# An antibody Fv against ribosome-binding factor A

This site on ribosome-binding factor A from a Marinimicrobia bacterium poses a problem of charge. A helix and its neighbouring loops present arginines and lysines mixed with acidic and hydrophobic side chains. A binder has to compensate the charges it takes out of water while fitting against the nonpolar surface around them.

Target: MMKTYSRAKRVSDELQRVLSNVIVTDDPYRLGKVVTISKVECSPDLRQAKVFVSVYDKNPKERRKVIRKLRDKSGNIRYELGRRIRLKNTPKLLFFEDDTQAYMEKIERIFQKIKYSNEESGTGE

Starting Fv: VH: EVQLVQSGAEVKKPGESLRISCKGSGYTFTDYDIEWVRQMPGKGLEWMGDIDSENDDITYSPSFQGHVTISADKSISTAYLQWSSLKASDTAMYYCARESEEDYGIFAYWGQGTLVTVSS VL: DIVMTQTPLSLPVTPGEPASISCKSSQSLLDSLSGKNRLTWYLQKPGQSPQLLIYWASKRASGVPDRFSGSGSGTDFTLKISRVEAEDVGVYYCQNGLGLIYTFGQGTKLEIK

The predicted pose of the binder on its target:
Amino acid sequence: MMKTYSRAKRVSDELQRVLSNVIVTDDPYRLGKVVTISKVECSPDLRQAKVFVSVYDKNPKERRKVIRKLRDKSGNIRYELGRRIRLKNTPKLLFFEDDTQAYMEKIERIFQKIKYSNEESGTGE
Amino acid sequence: EVQLVQSGAEVKKPGESLRISCKGSGYTFTDYDIEWVRQMPGKGLEWMGDIDSENDDITYSPSFQGHVTISADKSISTAYLQWSSLKASDTAMYYCARESEEDYGIFAYWGQGTLVTVSS
Amino acid sequence: DIVMTQTPLSLPVTPGEPASISCKSSQSLLDSLSGKNRLTWYLQKPGQSPQLLIYWASKRASGVPDRFSGSGSGTDFTLKISRVEAEDVGVYYCQNGLGLIYTFGQGTKLEIK
């Protein structure tokens, strides 16, 4: 029987829990916005982790400022992470904006309209 | 069926080295982490650490870091626990376990245990 | 590390009577990602290896009688046996399954008096 999870999933889940505490609790990096760590994707070798951050602000310039600040502080955040998580090597953190929920709903409506007019698979972009 | 078969009981003197083994069968060995658990005489269970044998990725409990070495040989579906210099306080039953198919953090299968006795 | 504290440490019970074991964790075991409480119960019968009893705080493992039930959330968990039988004798352990470092409670020895 195949298992429903991997060790990378276990590590990614723990990274998400710990990073939520490091970044969100008491806003230690002074982001000034409500943020959520929505997903972490750790590489199979556990050396890198993509950290997807949802920023609650309607202005995309303000959201990008938050991501830039997290990227600027990535070394400090990685140091705090390494003190709290028991990994041989603390993964390098790569921060990305995750605004897909709103965009996915918008894009889904557009794709449904396009789907009815275009049935062929394999259409290039 | 899933089985974990551990090596036999050991009687050792302080300062000696030792490696005990846990052989998994009835499943793809590299698909599941192997857990090590100590039980000192008359005491409770203590998690020591685990290993992903596909990548040799090991996590140690802080209490055991630096005191034991966890390893695996995936070509023979076997995990190991080893000491370079045993102490009398290492006298205990040692179990290996495998995580559940359902989720991590759930030890669904257990070896029969290896009793290690360290005395002068 | 998450400290797991069990009470009582010794539990003498008359056969046919209920039993209740408490487990408290130093931090919440509610996994915000899955909504599951990552709390597991094991039974170690005399002279045997531990065996899985309950996981996710309340889900019985395959083959476990329905007289065993688990409940609780966050930091407070309870294992109940509705009617203790002779084969239930042994030591019960709760275990934190959250994150990368797992920890066990001290154990509760259930005995027939």
């Amino acid at each position: 029987m195949m298992k429903t999870y991997s060790r990378a999933k276990r590590v990614s889940d723990e990274l998400q829990r710990v990073l939520s505490n490091v970044i969100v609790t008491d806003d230690p990096y002074r982001l000034g916005k409500v943020v959520t760590i929505s997903k972490v994707e750790c590489s199979p070798d556990l050396r890198q982790a993509k950290v997807f951050v949802s920023v609650y602000d309607k202005n995309p310039k303000e959201r990008r400022k938050v991501i830039r600040k997290l990227r600027d502080k990535s070394g400090n955040i990685r140091y705090e992470l390494g003190r709290r998580i028991r990994l041989k090597n603390t993964p390098k953190l790569l921060f990305f904006e995750d605004d897909t929920q709103a965009y996915m709903e918008k894009i889904e409506r557009i794709f449904q309209k396009i789907k009815y007019s275009n049935e062929e698979s394999g259409t290039g972009e | 069926e899933v089985q974990l078969v551990q090596s036999g009981a050991e009687v050792k003197k302080p300062g000696e080295s030792l490696r005990i083994s846990c052989k998994g069968s009835g499943y793809t060995f590299t698909d599941y982490d192997i857990e090590w658990v100590r039980q000192m005489p008359g005491k409770g269970l203590e998690w020591m650490g685990d290993i992903d044998s596909e990548n040799d990725d090991i996590t140690y409990s802080p209490s055991f870091q630096g005191h034991v070495t966890i390893s695996a040989d995936k070509s023979i579906s076997t995990a190991y626990l080893q000491w370079s210099s045993l102490k009398a306080s290492d006298t205990a039953m040692y179990y290996c376990a495998r995580e559940s198919e359902e989720d991590y953090g759930i030890f669904a299968y257990w070896g029969q245990g290896t009793l290690v006795t360290v005395s002068s | 590390d998450i400290v797991m504290t069990q009470t009582p440490l010794s539990l003498p019970v008359t056969p046919g009577e209920p039993a209740s074991i408490s487990c408290k964790s130093s931090q919440s075991l509610l996994d915000s990602l899955s909504g599951k409480n990552r709390l597991t119960w094991y039974l170690q019968k005399p002279g045997q290896s531990p065996q899985l009893l309950i996981y996710w705080a309340s889900k019985r493992a395959s083959g476990v009688p329905d007289r065993f039930s688990g409940s609780g959330s966050g930091t407070d968990f309870t294992l109940k046996i509705s009617r203790v039988e002779a084969e239930d004798v042994g030591v019960y352990y709760c275990q934190n399954g959250l994150g990368l470092i797992y920890t066990f409670g001290q154990g509760t020895k259930l005995e027939i008096k």

Numbering is sequential along each chain. H: marks the binder's heavy chain, L: its light chain, and unprefixed residues belong to the target. All structures were modelled, and every binding outcome is a prediction drawn from them, not a measurement.

In the starting model, H:D33 and H:D50 formed salt bridges with both R7 and R10, and L:D31 paired with R17. H:Y104, L:L33 and L:L100 lay against the helix. Each mutant was compared with the working design, the best sequence up to that point.

## H:E99->Y

Upon H:E99->Y in CDR-H3, the complex was predicted to form less readily. Glutamate had only grazed Y5 and R10, whereas tyrosine rested against Y5 and hydrogen-bonded to its backbone. Elsewhere, H:D57 lost its salt bridge with R7. The new contacts may not have repaid the removal of an acid near R10.

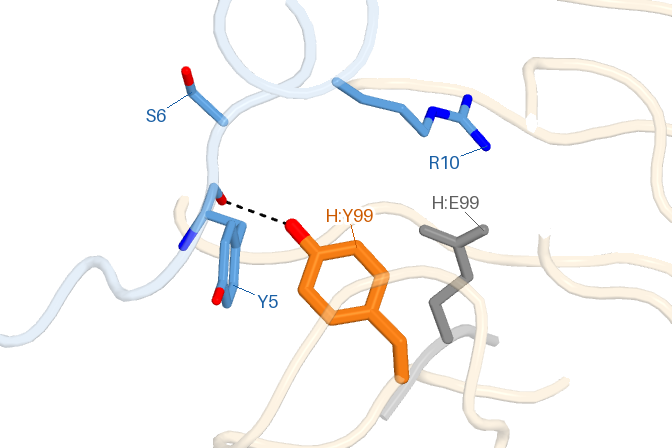
H:E99->Y beside Y5, S6 and R10, with the old side chain gray, the new one orange and target residues blue. These views use one predicted model apiece and draw its polar contacts as dashes; only those that persist from model to model count as bonds in the text.

## L:R38->K

The computed verdict on L:R38->K in CDR-L1 was essentially unchanged binding. Lysine, like arginine, placed a positive charge near R17, so any repulsion presumably remained. The working design kept arginine.

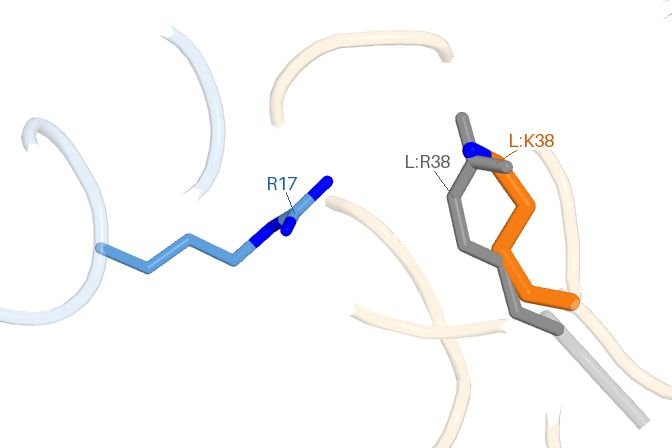
L:R38->K beside R17.

## H:Y104->L

With H:Y104->L in CDR-H3, predicted binding went down sharply. Tyrosine had lain against Y5, R10 and D13 and hydrogen-bonded to D13 and R17. The mutant could not be placed reliably, so its contacts were unknown. Leucine lacks both the ring and the hydroxyl, and either loss could have mattered.

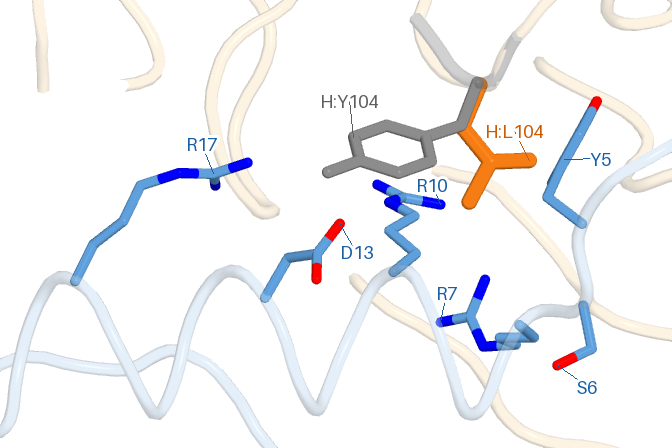
H:Y104->L laid onto the working design's pose, near Y5, R10, D13 and R17.

## L:R38->W

Following L:R38->W, the modelled complex showed impaired binding. The like charge near R17 was gone, but tryptophan made little contact with that residue. H:D103 gained contact with Y5 and a salt bridge to K9, while H:Y104 lost its packing against Y5. The bulky ring may have disturbed CDR-H3 in a way that flexible lysine had not.

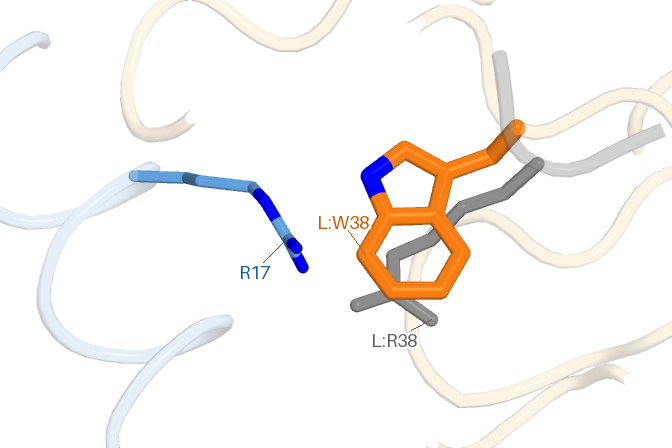
L:R38->W beside R17.

## H:D31->Q

Upon H:D31->Q in CDR-H1, the complex was expected to form about as readily. A backbone hydrogen bond to K3 gave way to a marginal contact, suggesting that neither this bond nor the acid contributed much. Aspartate was retained.

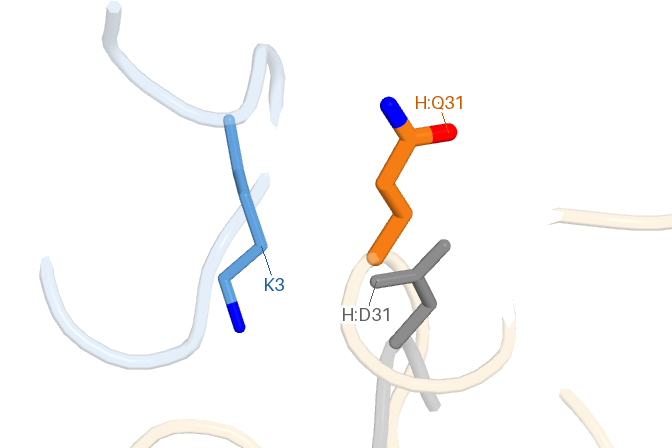
H:D31->Q beside K3.

## L:L100->F

The verdict on L:L100->F in CDR-L3 was reduced predicted binding. Leucine had fitted among R10, V11, E14, I85 and L87. Phenylalanine kept the backbone hydrogen bond to R10 and most of this packing, but lost I85. A branched side chain probably matched this partly hydrophobic patch better than a flat ring.

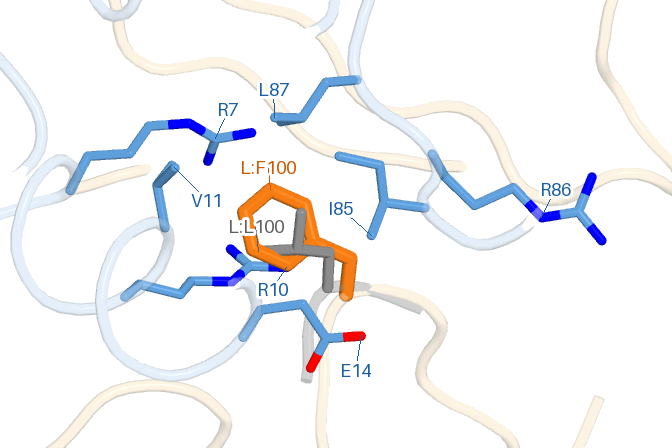
L:L100->F among R10, V11, E14, I85 and L87.

## L:G99->W

When L:G99->W was made in CDR-L3, computed binding fell steeply. The glycine backbone had hydrogen-bonded to R10, and the mutant gave no trustworthy arrangement for comparison. Tryptophan may have crowded the helix, or the loop may have needed a backbone shape that glycine adopts easily.

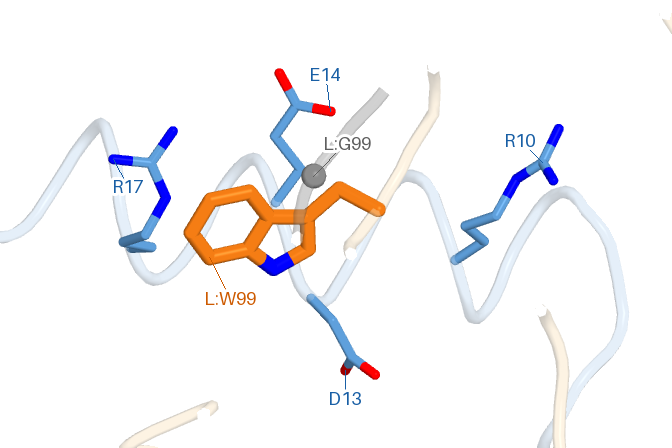
L:G99->W near R10, D13, E14 and R17.

## H:I58->V

Following H:I58->V in CDR-H2, the complex showed much the same predicted binding. Both side chains only brushed R7, so removing a methyl group apparently mattered little. Isoleucine stayed.

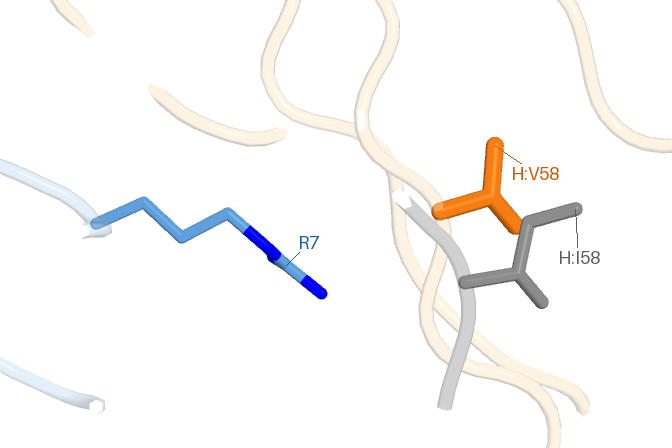
H:I58->V beside R7.

## H:Y32->F

Upon H:Y32->F in CDR-H1, the complex was predicted to form about as readily as before. Either ring lay against K3, which suggested that the hydroxyl was dispensable here. The substitution was not carried forward.

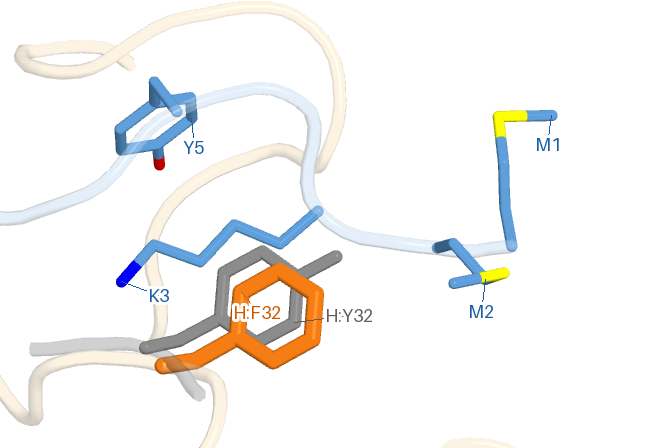
H:Y32->F near M1, M2, K3 and Y5.

## H:D50->H

For H:D50->H in CDR-H2, the computed verdict was reduced binding. Salt bridges to R7 and R10 were replaced by a hydrogen bond and packing with R10. H:E99 gained a salt bridge to R10, but that arginine lost its bond to the L:L100 backbone and its packing with L:Y102. H:P62 also parted from R86. Histidine seemingly gave too little in return for these losses.

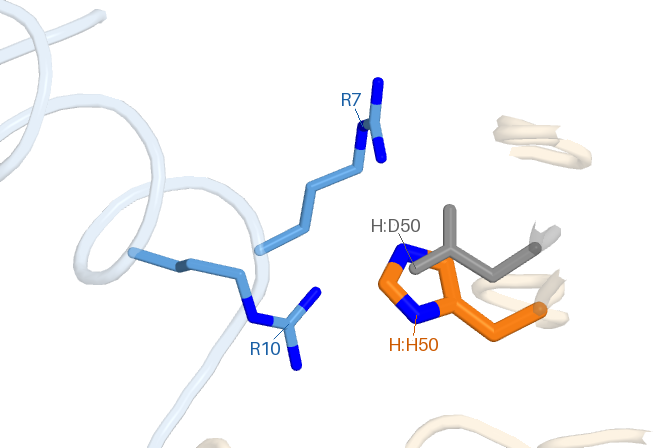
H:D50->H beside R7 and R10.

## L:I101->Q

With L:I101->Q in CDR-L3, predicted binding stayed roughly level. Glutamine gave up most of isoleucine's contact with R86. Hydrogen bonds appeared from H:Y32 to the K3 backbone and from H:E99 to Y5, while that from H:Y104 to R17 disappeared. These shifts may have cancelled, and isoleucine was kept.

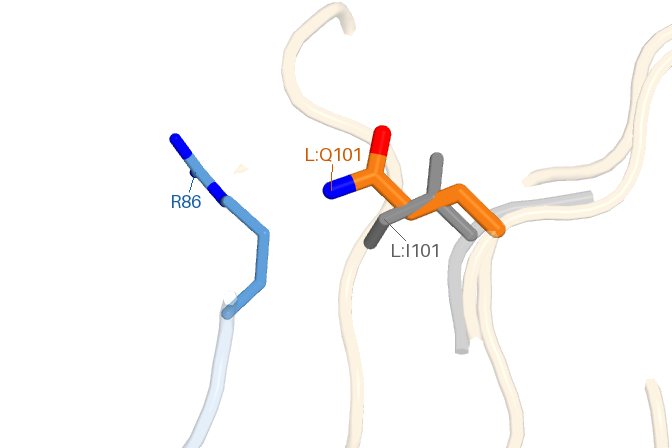
L:I101->Q beside R86.

## H:D57->Q

Following H:D57->Q in CDR-H2, the modelled complex showed improved binding. Glutamine gave up the salt bridge to R7 but still lay against it, and also reached L46 and hydrogen-bonded to the P44 backbone. H:E99 gained a hydrogen bond to Y5. With other acids already serving R7, longer reach was plausibly worth more than another charge. This mutant became the working design.

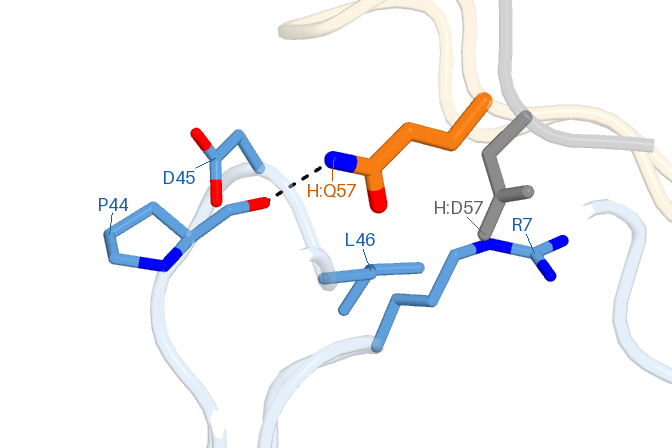
H:D57->Q near R7, P44, D45 and L46.

## H:E99->D

Upon H:E99->D, the complex was expected to form less readily. The shorter acid lost the hydrogen bond to Y5 and found no stable partner on the target. Backbone bonds from H:D31 to K3 and H:S100 to Y5 also went, as did contact between H:E101 and M1. Taken with the tyrosine mutant, this suggested that both length and charge mattered.

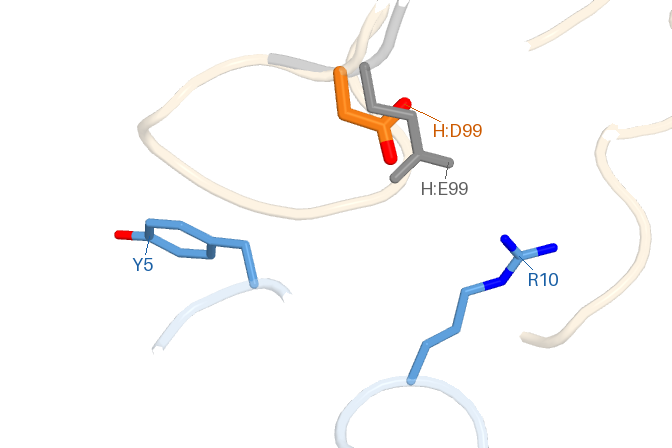
H:E99->D beside Y5 and R10.

## H:S100->N

The predicted verdict on H:S100->N in CDR-H3 was little change in binding. The serine backbone had hydrogen-bonded to Y5, which asparagine only skimmed. The contacts did not explain why this loss was tolerated, and serine remained.

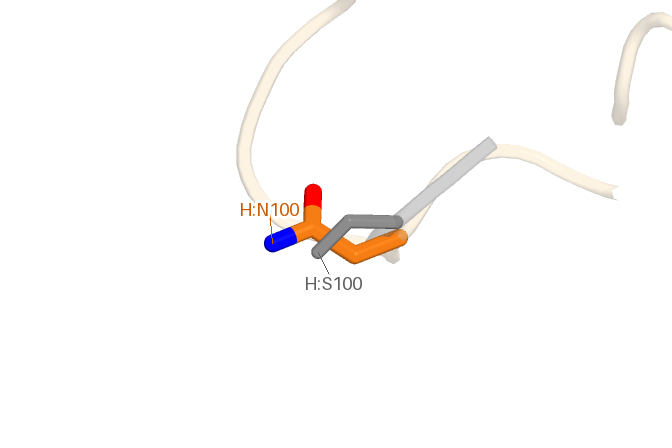
Close-up of H:S100->N.

## H:D50->Y

When H:D50->Y was made, predicted binding went up. Tyrosine surrendered the salt bridges to R7 and R10 and settled against R10. H:E35 now paired with R10, and the backbones of H:T30 and H:D31 hydrogen-bonded to R7. In exchange, R7 lost its packing with H:D52 and its bond to H:T59, and H:Q57 released the P44 backbone.

Aromatic rings suit arginine's flat, charged end, but histidine had also contacted R10 and fared worse, albeit before H:D57->Q. The gain may therefore have depended on tyrosine's larger ring and on both arginines finding new partners. This mutant became the working design.

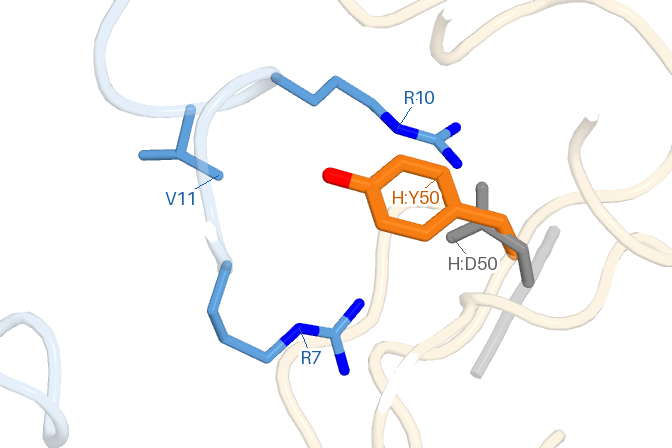
H:D50->Y near R7, R10 and V11.

## H:Y104->F

Following H:Y104->F, the complex showed severely impaired predicted binding. Tyrosine had contacted Y5, K9, R10 and D13, with hydrogen bonds to D13 and R17. No dependable placement emerged for the mutant. Since phenylalanine lacks only the hydroxyl, which leucine also lacked, those hydrogen bonds were probably central.

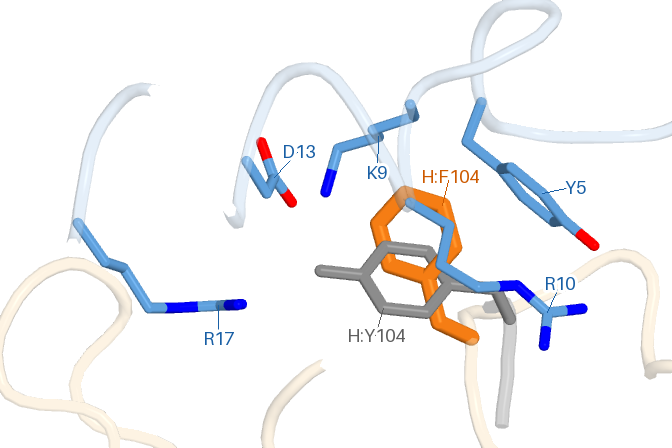
H:Y104->F laid onto the working design's pose, near Y5, K9, R10, D13 and R17.

## H:D50->Y + H:D57->Q

The best design overall carried H:D50->Y + H:D57->Q. Its predicted binding was far better than that of the starting Fv, although the interface was modelled with only moderate confidence.

Final Fv: VH: EVQLVQSGAEVKKPGESLRISCKGSGYTFTDYDIEWVRQMPGKGLEWMGYIDSENDQITYSPSFQGHVTISADKSISTAYLQWSSLKASDTAMYYCARESEEDYGIFAYWGQGTLVTVSS VL: DIVMTQTPLSLPVTPGEPASISCKSSQSLLDSLSGKNRLTWYLQKPGQSPQLLIYWASKRASGVPDRFSGSGSGTDFTLKISRVEAEDVGVYYCQNGLGLIYTFGQGTKLEIK

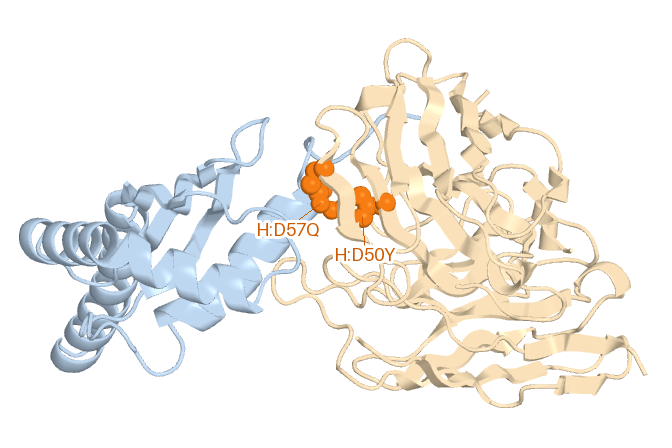
The final complex, with the target pale blue, the binder pale orange and the substituted side chains as orange spheres.

## What the target wants from a binder

The predictions favored surrounding R10 with both acids and rings: H:D33, H:E35 and H:E99 supplied charge, while H:Y50 and L:Y102 supplied packing. H:D33 and H:D52 paired with R7, and L:D31 with R17. Of these binder positions, only H:50 and H:99 were varied, so the other roles rested on modelled contacts alone.

The strongest preferences were for tyrosine at H:104, with its hydroxyl near D13 and R17, and for glycine over tryptophan at L:99. The predictions also favored glutamate at H:99, leucine at L:100, tyrosine at H:50, and glutamine at H:57 reaching toward L46. They argued against histidine at H:50, a shorter acid at H:99, and the bulky rings tried at H:99, L:38 and L:100. H:31, H:32, H:58, H:100 and L:101 each tolerated the one alternative tried. Although the site is basic, both predicted gains removed an aspartate, suggesting that packing can be worth more than added charge once the arginines have acidic partners.